The target is a DUF3090 family protein from an unclassified member of the Caldilineaceae, and the sequence used may be just one domain of it. The binding site is an exposed strand edge, flanked by a helix and the target's N-terminus.

Target sequence: MMQRPYHDLKPVDTLVAGAEGPPGRRVFYMQGRKNDLLVTLRMEKEQVALLATSIANLLQDIEDLPEPDPASVPMVELEHPLEPLFSVTQMGLGYEKSEELFALFMQGVRPSDTEEEFVDDEEEDDEARLMLVRFWADSSQLQAFSDRALLVVEAGRPICPLCHEPIDPDGHLCPRSNGHADPIVL

Starting minibinder, 64 residues: SLDFFLLLSLLQKFMKEAKKIGNENAFKIFIDFMKKYFKEEGETLTEEQEKKIIKILKKILKKQ

Structure prediction before any mutation:
């Protein structure tokens, strides 16, 4: 992920995570914009959660960081139509102190345009099909992104019909199941 | 140049492994993987970057 990105948005004008679709079938996305360039990436719920929690932990732990002011960051929604460039498979997070900017490294496999590409190239070199997008953001933009992303992930948590507690993303060992071995999952 | 860089999938594994094999072993494995990753990318993980990564990992472990 240290090589040339397909897109390098430095800094982003906006950066947001969101979800679309009915409960239990939501599709997650990340969008960054710089000027007229809008980049949409498809993500899994677990990736959005990992990214958001990693950002939150990182922002608390870096010394001499300017105090984040996420309230100053405009709230934006996903822009339609949603045309993801790729589905994310790997994520990285970096910091450049001289510019006081964080870099989100988002990588995935280029979608095949034809069935013949799958026959010829899929056996030999997945690395040649990797795409990298970088989103550069300050601490305020990243804090706002993380706060919103956590709310988006939380909004889809179902309620256990037995104990009326939210069901955790990894599964739920219900105290009212009387020791059933199988967790309730959706 | 970046002051540090972290693979998020590796960070997630680090959090799980530190409890099983002890913090110092988990730090070593994380750093060895990051060194290998940088080398495969045509880069070198500097000693300064390594120190920053370890400092961040230590703070994350204290929160657990």
């Amino acid at each position: 992920m240290m090589q040339r990105p397909y897109h390098d948005l430095k800094p982003v004008d906006t950066l947001v995570a969101g979800a679309e679709g009915p409960p239990g079938r939501r599709v997650f996305y990340m969008q960054g914009r710089k000027n007229d360039l809008l980049v949409t990436l498809r993500m899994e719920k677990e990736q959005v959660a990992l990214l958001a929690t990693s950002i939150a932990n990182l922002l608390q732990d870096i010394e001499d960081l300017p105090e984040p002011d996420p309230a100053s960051v405009p709230m934006v929604e996903l822009e339609h139509p949603l045309e993801p460039l790729f589905s994310v498979t790997q994520m990285g997070l970096g910091y450049e102190k001289s510019e006081e900017l964080f870099a989100l490294f988002m990588q995935g496999v280029r979608p095949s345009d034809t069935e013949e590409e799958f026959v010829d190239d899929e056996e030999e070199d997945d690395e040649a099909r990797l795409m990298l997008v970088r989103f550069w953001a300050d601490s305020s933009q990243l804090q706002a992104f993380s706060d919103r992303a956590l709310l988006v992930v939380e909004a889809g948590r179902p309620i256990c019909p037995l104990c009326h507690e939210p069901i955790d993303p990894d599964g739920h060992l219900c105290p009212r199941s009387n020791g059933h071995a199988d967790p309730i999952v959706l | 140049s970046l002051d540090f860089f972290l693979l998020l999938s590796l960070l997630q594994k680090f959090m799980k492994e530190a409890k099983k094999i002890g913090n110092e072993n988990a730090f070593k494995i994380f750093i060895d993987f990051m060194k290998k990753y940088f080398k495969e990318e045509g880069e070198t993980l500097t000693e300064e970057q390594e120190k920053k990564i370890i400092k961040i990992l230590k703070k994350i472990l204290k929160k657990q």

The binder's strand pairs with the target's Met91 to Tyr95. Its second helix meets the target's Met1 and Met2, and its third lies along the target helix bearing Asn57, Leu58 and Asp61.

All structures and binding effects here are computed, and none is measured. Each variant is built on the working design, the best so far, and its changes are kept only if it improves on that design.

## Variant 1: D3Y, E24K, K55E

The binder's Asp3 hydrogen-bonds to the backbone of the target's Tyr95 and Lys97, and its Lys55 forms a salt bridge with the target's Glu63. Binder Glu24 makes no lasting contact. Our calculations indicate that these changes strongly disfavor complex formation.

The variant has no reliable placement on the target. A bulky ring may disturb the strand's end, and glutamate at 55 would face an acidic patch, but these effects cannot be separated.

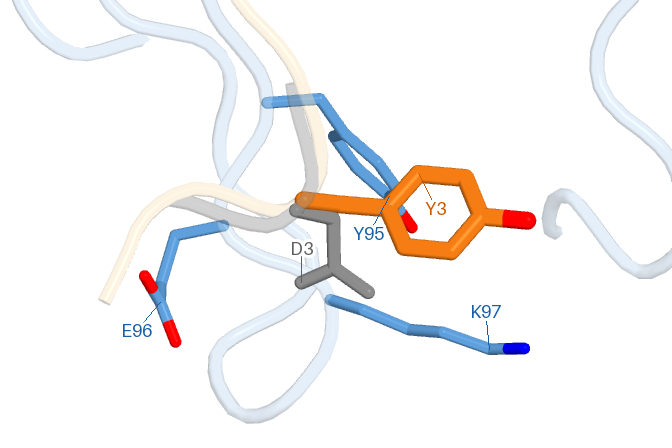
D3Y beside the target's Tyr95, Glu96 and Lys97, with the old side chain gray, the new one orange and target residues blue. In every panel, a dashed line is a polar contact in that particular model; the description keeps to bonds found in a majority of the models.

## Variant 2: L2Q, D3N, L8I

Along with Asp3, this changes the binder's Leu2, which rests on the target's Gly94, Phe105 and Trp136, and Leu8, which nestles among the target's Leu50, Leu51, Ser54 and Met91. Swap in all three and the predicted binding ends up much weaker.

Ile8 keeps those neighbors and Asn3 hydrogen-bonds to the target's Glu96 and Lys97, but Asn3 loses the pairing with Tyr95 and Gln2 leaves the aromatic patch. A polar amide probably suits that greasy surface poorly.

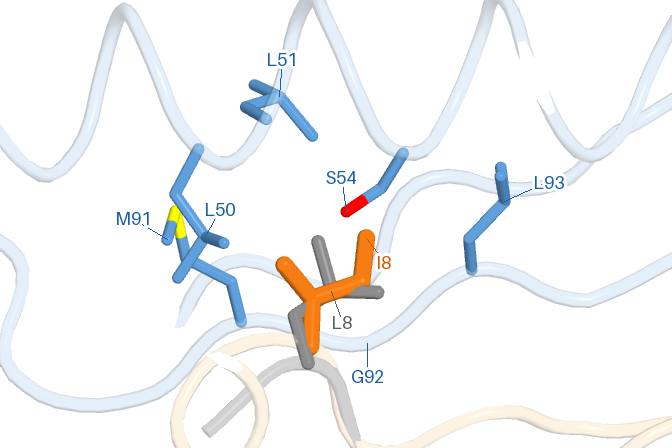
L8I among the target's Leu50, Leu51, Ser54, Met91 and Leu93.

## Variant 3: S1M, K63A

The binder's Ser1 grazes the target's Glu96, while its Lys63 hydrogen-bonds to the target's Gln60 and pairs with Asp61. Our model suggests that the two changes greatly hinder recognition.

The new methionine also only grazes Glu96, and Ala63 is out of contact. Losing the lysine's polar links plausibly loosens the third helix.

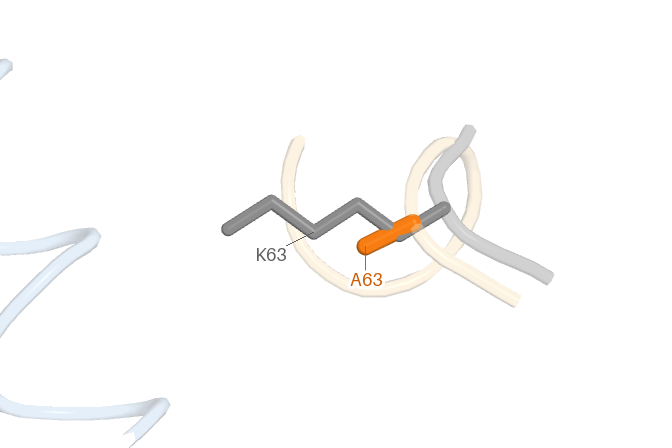
K63A, with the old binder laid onto the new pose and no target residue close enough to draw.

## Variant 4: L2F, L6M, K55R

The binder's Leu2 lies against the target's Phe105 and Trp136, Leu6 pairs through its backbone with the target's Leu93, and Lys55 bridges to the target's Glu63. Predicted affinity for this set is greatly improved, and it becomes the working design.

Phe2 keeps leucine's contacts and extends to the target's Tyr95 and Ala103. Met6 preserves the backbone pairing, and Arg55 makes its salt bridge with the target's Asp61 instead. Fuller coverage of the aromatic patch is an attractive explanation, though any of the three may contribute.

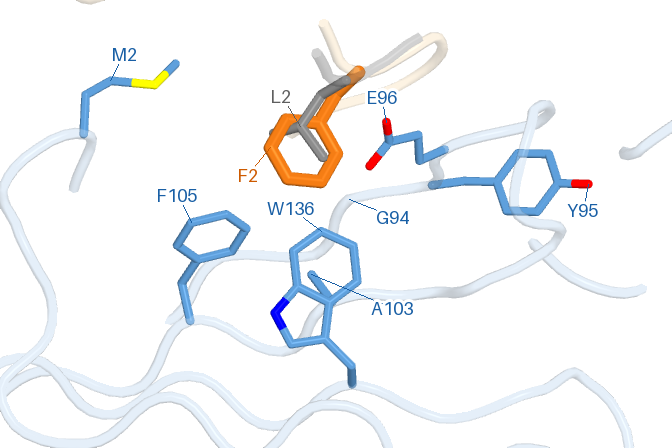
L2F with the target's Gly94, Tyr95, Ala103, Phe105 and Trp136.

## Variant 5: S1R, F2L, I60N

The binder's Phe2 covers the aromatic patch, while Ser1 and Ile60 only brush the target's Glu96 and Asn57, respectively. Swapping in these changes is expected to leave a far weaker binder.

Leu2 holds the target's Phe105 and Trp136 but loses Gly94, Tyr95 and Ala103, and Arg1 and Asn60 make only glancing contact. The smaller side chain at 2 may underfill the patch.

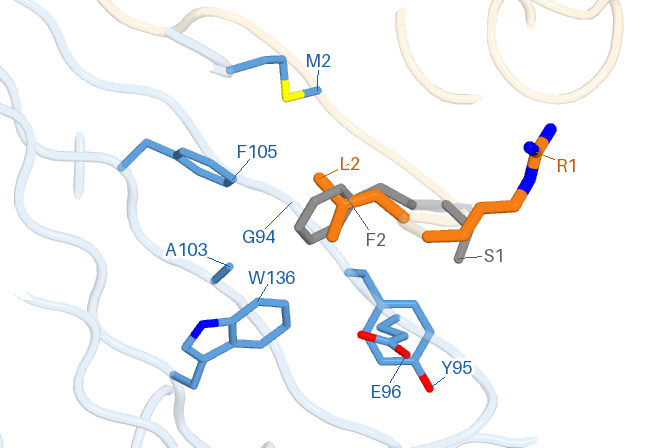
F2L and S1R near the target's Tyr95, Glu96, Phe105 and Trp136.

## Variant 6: D3F, F4L, E43F

The binder's Asp3 and Phe4 both pair with the backbone of the target's Tyr95, and the Phe4 ring lies against the target's Leu58 and Leu93. Binder Glu43 skims the target's Met2. The calculations indicate that this combination heavily disfavors the complex.

No dependable binding geometry emerges. Changing two adjacent strand residues may undermine the pairing.

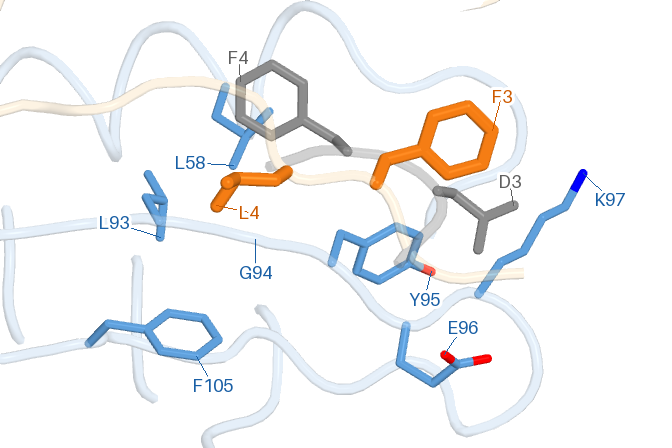
D3F and F4L near the target's Leu58, Leu93, Tyr95 and Lys97.

## Variant 7: D3A, F38Y, K63Q

The binder's Asp3 engages the target's Tyr95 and Lys97, Phe38 has no persistent contact, and Lys63 now hydrogen-bonds to the target's Asn57. With these swapped in, the binder ends up weaker in the prediction.

Gln63 keeps the Asn57 bond and Tyr38 gains no contact. Ala3 still pairs with Tyr95 but lets go of Lys97, a likely cost given that alanine has no polar side chain.

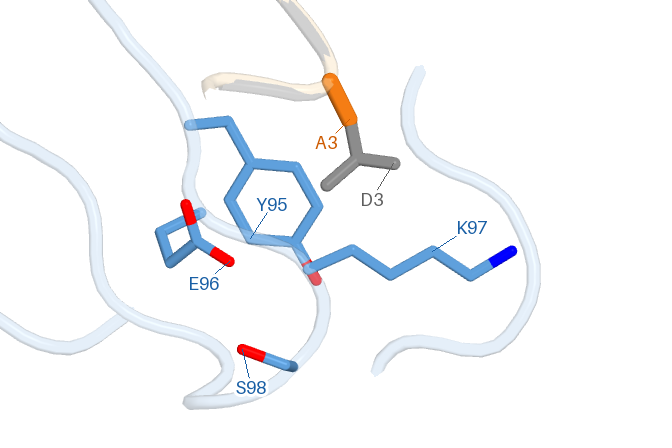
D3A beside the target's Tyr95, Glu96, Lys97 and Ser98.

## Variant 8: D3F, F4L, E50Q

The binder's Asp3 and Phe4, both paired with the target's Tyr95, change again, now alongside binder Glu50, which has no stable contact. Our model suggests that recognition is severely hindered.

Again the binder cannot be placed with confidence. The same result with a different third change points to the D3F and F4L pair, without distinguishing between them.

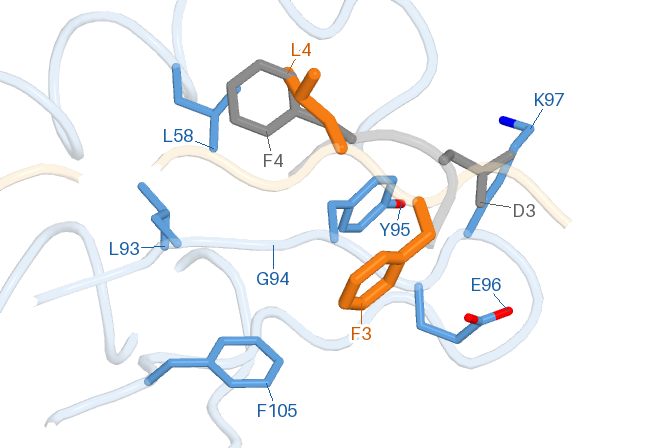
D3F and F4L alongside the target's Leu58, Leu93 to Lys97, and Phe105.

## Variant 9: M6E, L11V, E41M

The binder's Met6 pairs with the target's Leu93, Leu11 touches the target's Leu50, and Glu41 leans on the target's Met2. Computed affinity is badly compromised.

The binding mode is too uncertain to assign contacts. Glutamate at 6 would put a charge into a largely hydrophobic strand, which may be part of the problem.

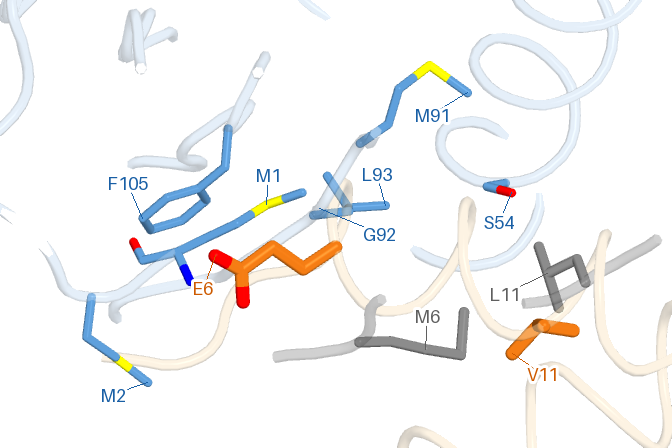
M6E and L11V near the target's Ser54, Met91 and Leu93, with the variant laid onto the earlier design's pose.

## Variant 10: E41D, I60R

The binder's Glu41 rests against the target's Met2, and Ile60 sits at the fringe of the target's Asn57. These swaps are predicted to leave a much weaker binder.

Asp41 only skims the target's first three residues, and Arg60 only skims its Leu50, Thr53 and Asn57. Aspartate may be too short to rest on Met2, and arginine finds no salt bridge.

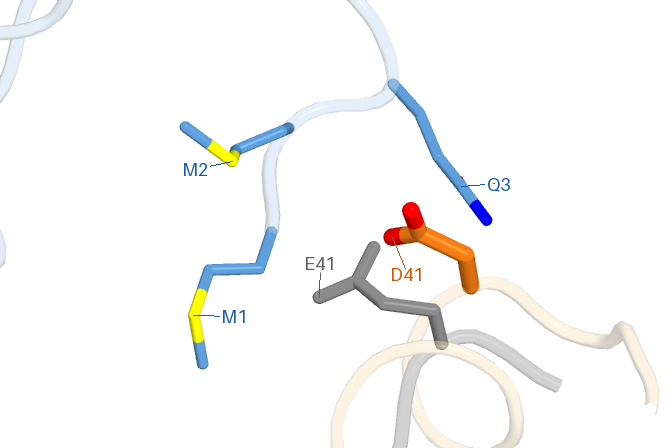
E41D beside the target's Met1, Met2 and Gln3.

## Variant 11: E41K, E43Q, I60L

The binder's Glu41 and, more faintly, Glu43 touch the target's Met2, while Ile60 brushes the target's Asn57. Our calculations indicate that complex formation is strongly disfavored.

Lys41 still meets Met2, Gln43 loses contact, and Leu60 reaches the target's Thr53. Elsewhere, binder Tyr37 releases the target's Met1. Removing negative charge near the target's amino terminus could matter, but the contacts do not settle the cause.

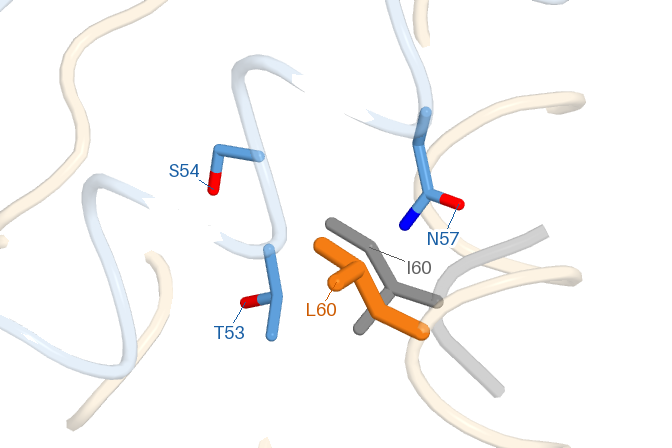
I60L with the target's Thr53, Ser54 and Asn57.

## Variant 12: M6L, Y37F, E41V

The binder's Met6 pairs with the target's Leu93, Tyr37 hydrogen-bonds to the backbone of the target's Met1, and Glu41 touches Met2. Swap these in and the modelled binding ends up far weaker.

Leu6 keeps the pairing, but Phe37 shifts toward the target's Gln107 and Val41 onto its Phe105. Phenylalanine lacks tyrosine's hydrogen-bonding hydroxyl, which may help explain why the target's N-terminus is released.

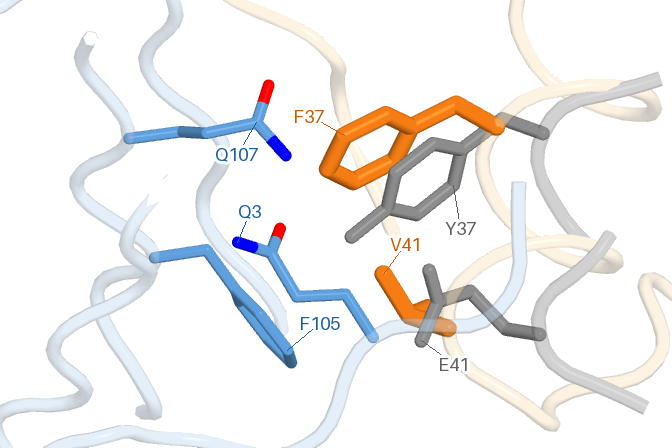
E41V and Y37F near the target's Gln3, Phe105 and Gln107, with the old binder laid onto the new pose.

## Variant 13: L8H, S9F, I60S

The binder's Leu8 fits among the target's Leu51, Ser54, Met91 and Leu93. Binder Ser9 hydrogen-bonds to the Met91 backbone, and Ile60 grazes the target's Asn57. The model suggests that these changes sharply hinder recognition.

No trustworthy complex is found. Histidine is probably too polar for the hydrophobic hollow, and phenylalanine may crowd the end of the strand.

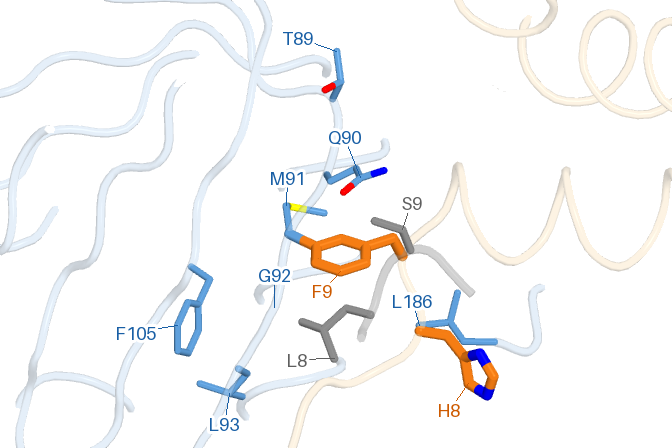
L8H and S9F near the target's Thr89 to Leu93, Phe105 and Leu186.

## Variant 14: F2L, K59E

The binder's Phe2 spans the aromatic patch, and Lys59 forms a salt bridge with the target's Asp61 and a hydrogen bond to the Gln60 backbone. Predicted affinity is greatly compromised.

Leu2 gives up the same contacts as in variant 5, and Glu59 merely brushes the target's Asn57. Both thinner packing and an acid near Asp61 are plausible costs.

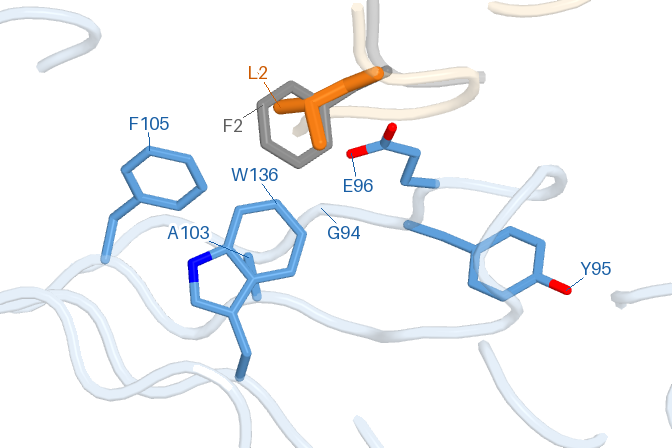
F2L with the target's Gly94, Tyr95, Ala103, Phe105 and Trp136.

## Variant 15: F4M, K59R

The binder's Phe4 lies against the target's Leu58 and Leu93, and Lys59 bridges to the target's Asp61. Making both swaps is expected to leave a far weaker binder.

Arg59 retains the salt bridge and hydrogen-bonds to the backbone of the target's Asn57. Met4 keeps Leu58 but loses Leu93. A flexible chain may fill this gap less well than a ring, although the arginine could share the cost.

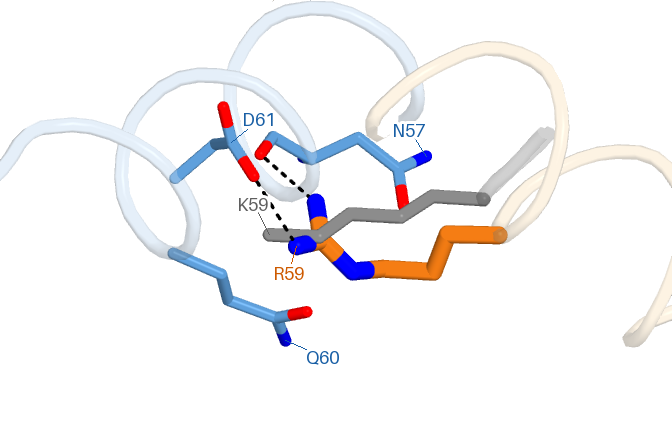
K59R with the target's Asn57, Gln60 and Asp61.

## Variant 16: F2H, E43Q

The binder's Phe2 sits against the target's Phe105 and Trp136, and Glu43 lightly touches the target's Met2. Our calculations indicate that the pair strongly disfavors complex formation.

Gln43 keeps its faint contact. His2 abandons the patch to hydrogen-bond with the target's Glu96, and binder Asp3 now lies close to that like charge. The patch appears to need hydrophobicity as well as a ring.

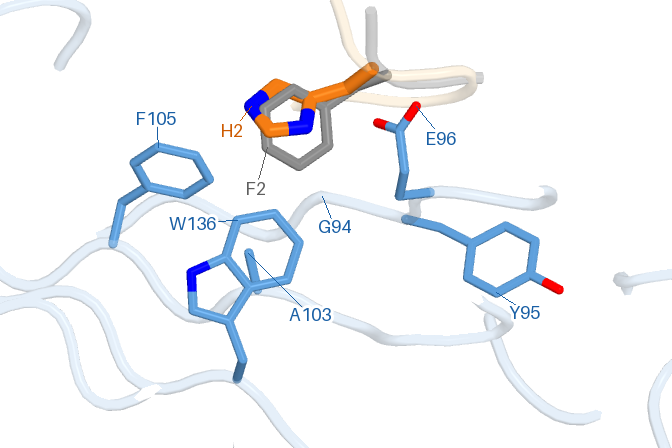
F2H near the target's Glu96, Phe105 and Trp136.

## Variant 17: K52S, K63Q

The binder's Lys52 has no lasting contact, and Lys63 hydrogen-bonds to the target's Asn57. Swap in both and the binder ends up stronger in the prediction, making this the working design.

Ser52 just reaches the target's Asp61, Gln63 keeps the Asn57 bond, and binder Lys59 loses its bond to the target's Gln60. These contacts do not explain the gain. K63Q also appeared in the weaker variant 7, and neither change is tested alone.

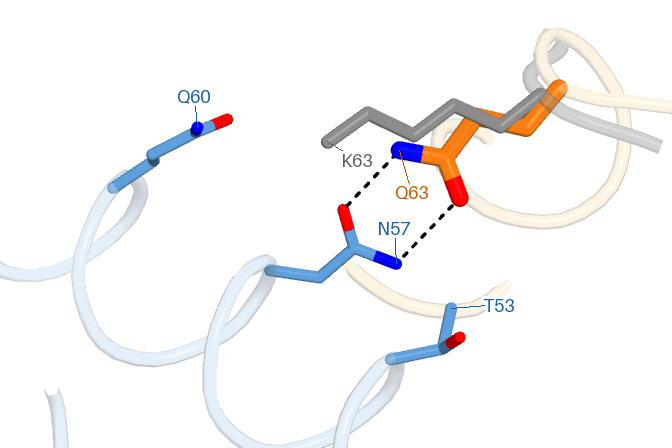
K63Q with the target's Thr53, Asn57 and Gln60.

## Variant 18: F4L, Q12L

The binder's Phe4 contacts the target's Leu58 and Leu93, while Gln12 grazes the target's Glu46. Our model suggests that these changes greatly hinder recognition.

Leu12 gains contact with the target's Leu50, but Leu4 loses Leu93, as methionine did. That recurring loss suggests the ring is needed to span the gap between the target's helix and strand.

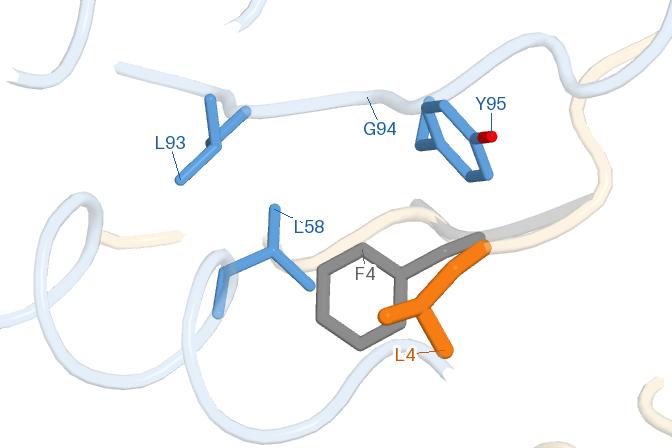
F4L with the target's Leu58, Leu93, Gly94 and Tyr95.

## The resulting design

Variant 17 is the best overall, carrying L2F, L6M, K52S, K55R and K63Q. Its interface is modelled with confidence, and its predicted binding is far better than that of the start.

Final sequence: SFDFFMLLSLLQKFMKEAKKIGNENAFKIFIDFMKKYFKEEGETLTEEQEKSIIRILKKILKQQ

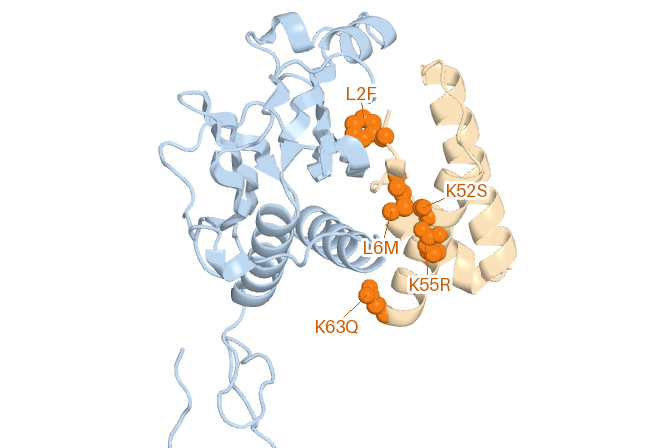
The final complex, with the target pale blue, the binder pale orange and side chains that differ from the start as orange spheres.

## What the target wants

The predictions favor a mostly hydrophobic binder strand paired with the target's Met91 to Tyr95. They favor phenylalanine at binder position 2, over the target's Phe105 and Trp136, and at 4, against its Leu58 and Leu93. Aspartate suits position 3 beside the target's Lys97, methionine suits 6, leucine fills the hollow at 8, and a small polar serine suits 9.

On the flanks, they favor binder Tyr37 and Glu41 at the target's N-terminus, Arg55 and Lys59 facing the target's Asp61, and a hydrogen-bonding side chain at 63. Binder Ile60 is best retained, though its light contact does not explain why.

They disfavor smaller or polar side chains at binder positions 2 and 4, bulky rings at 3 and 9, polar groups at 6 and 8, and acids at 55 and 59. Since every variant combines changes, these preferences are inferences, best supported where a pattern recurs, as at positions 2 and 4.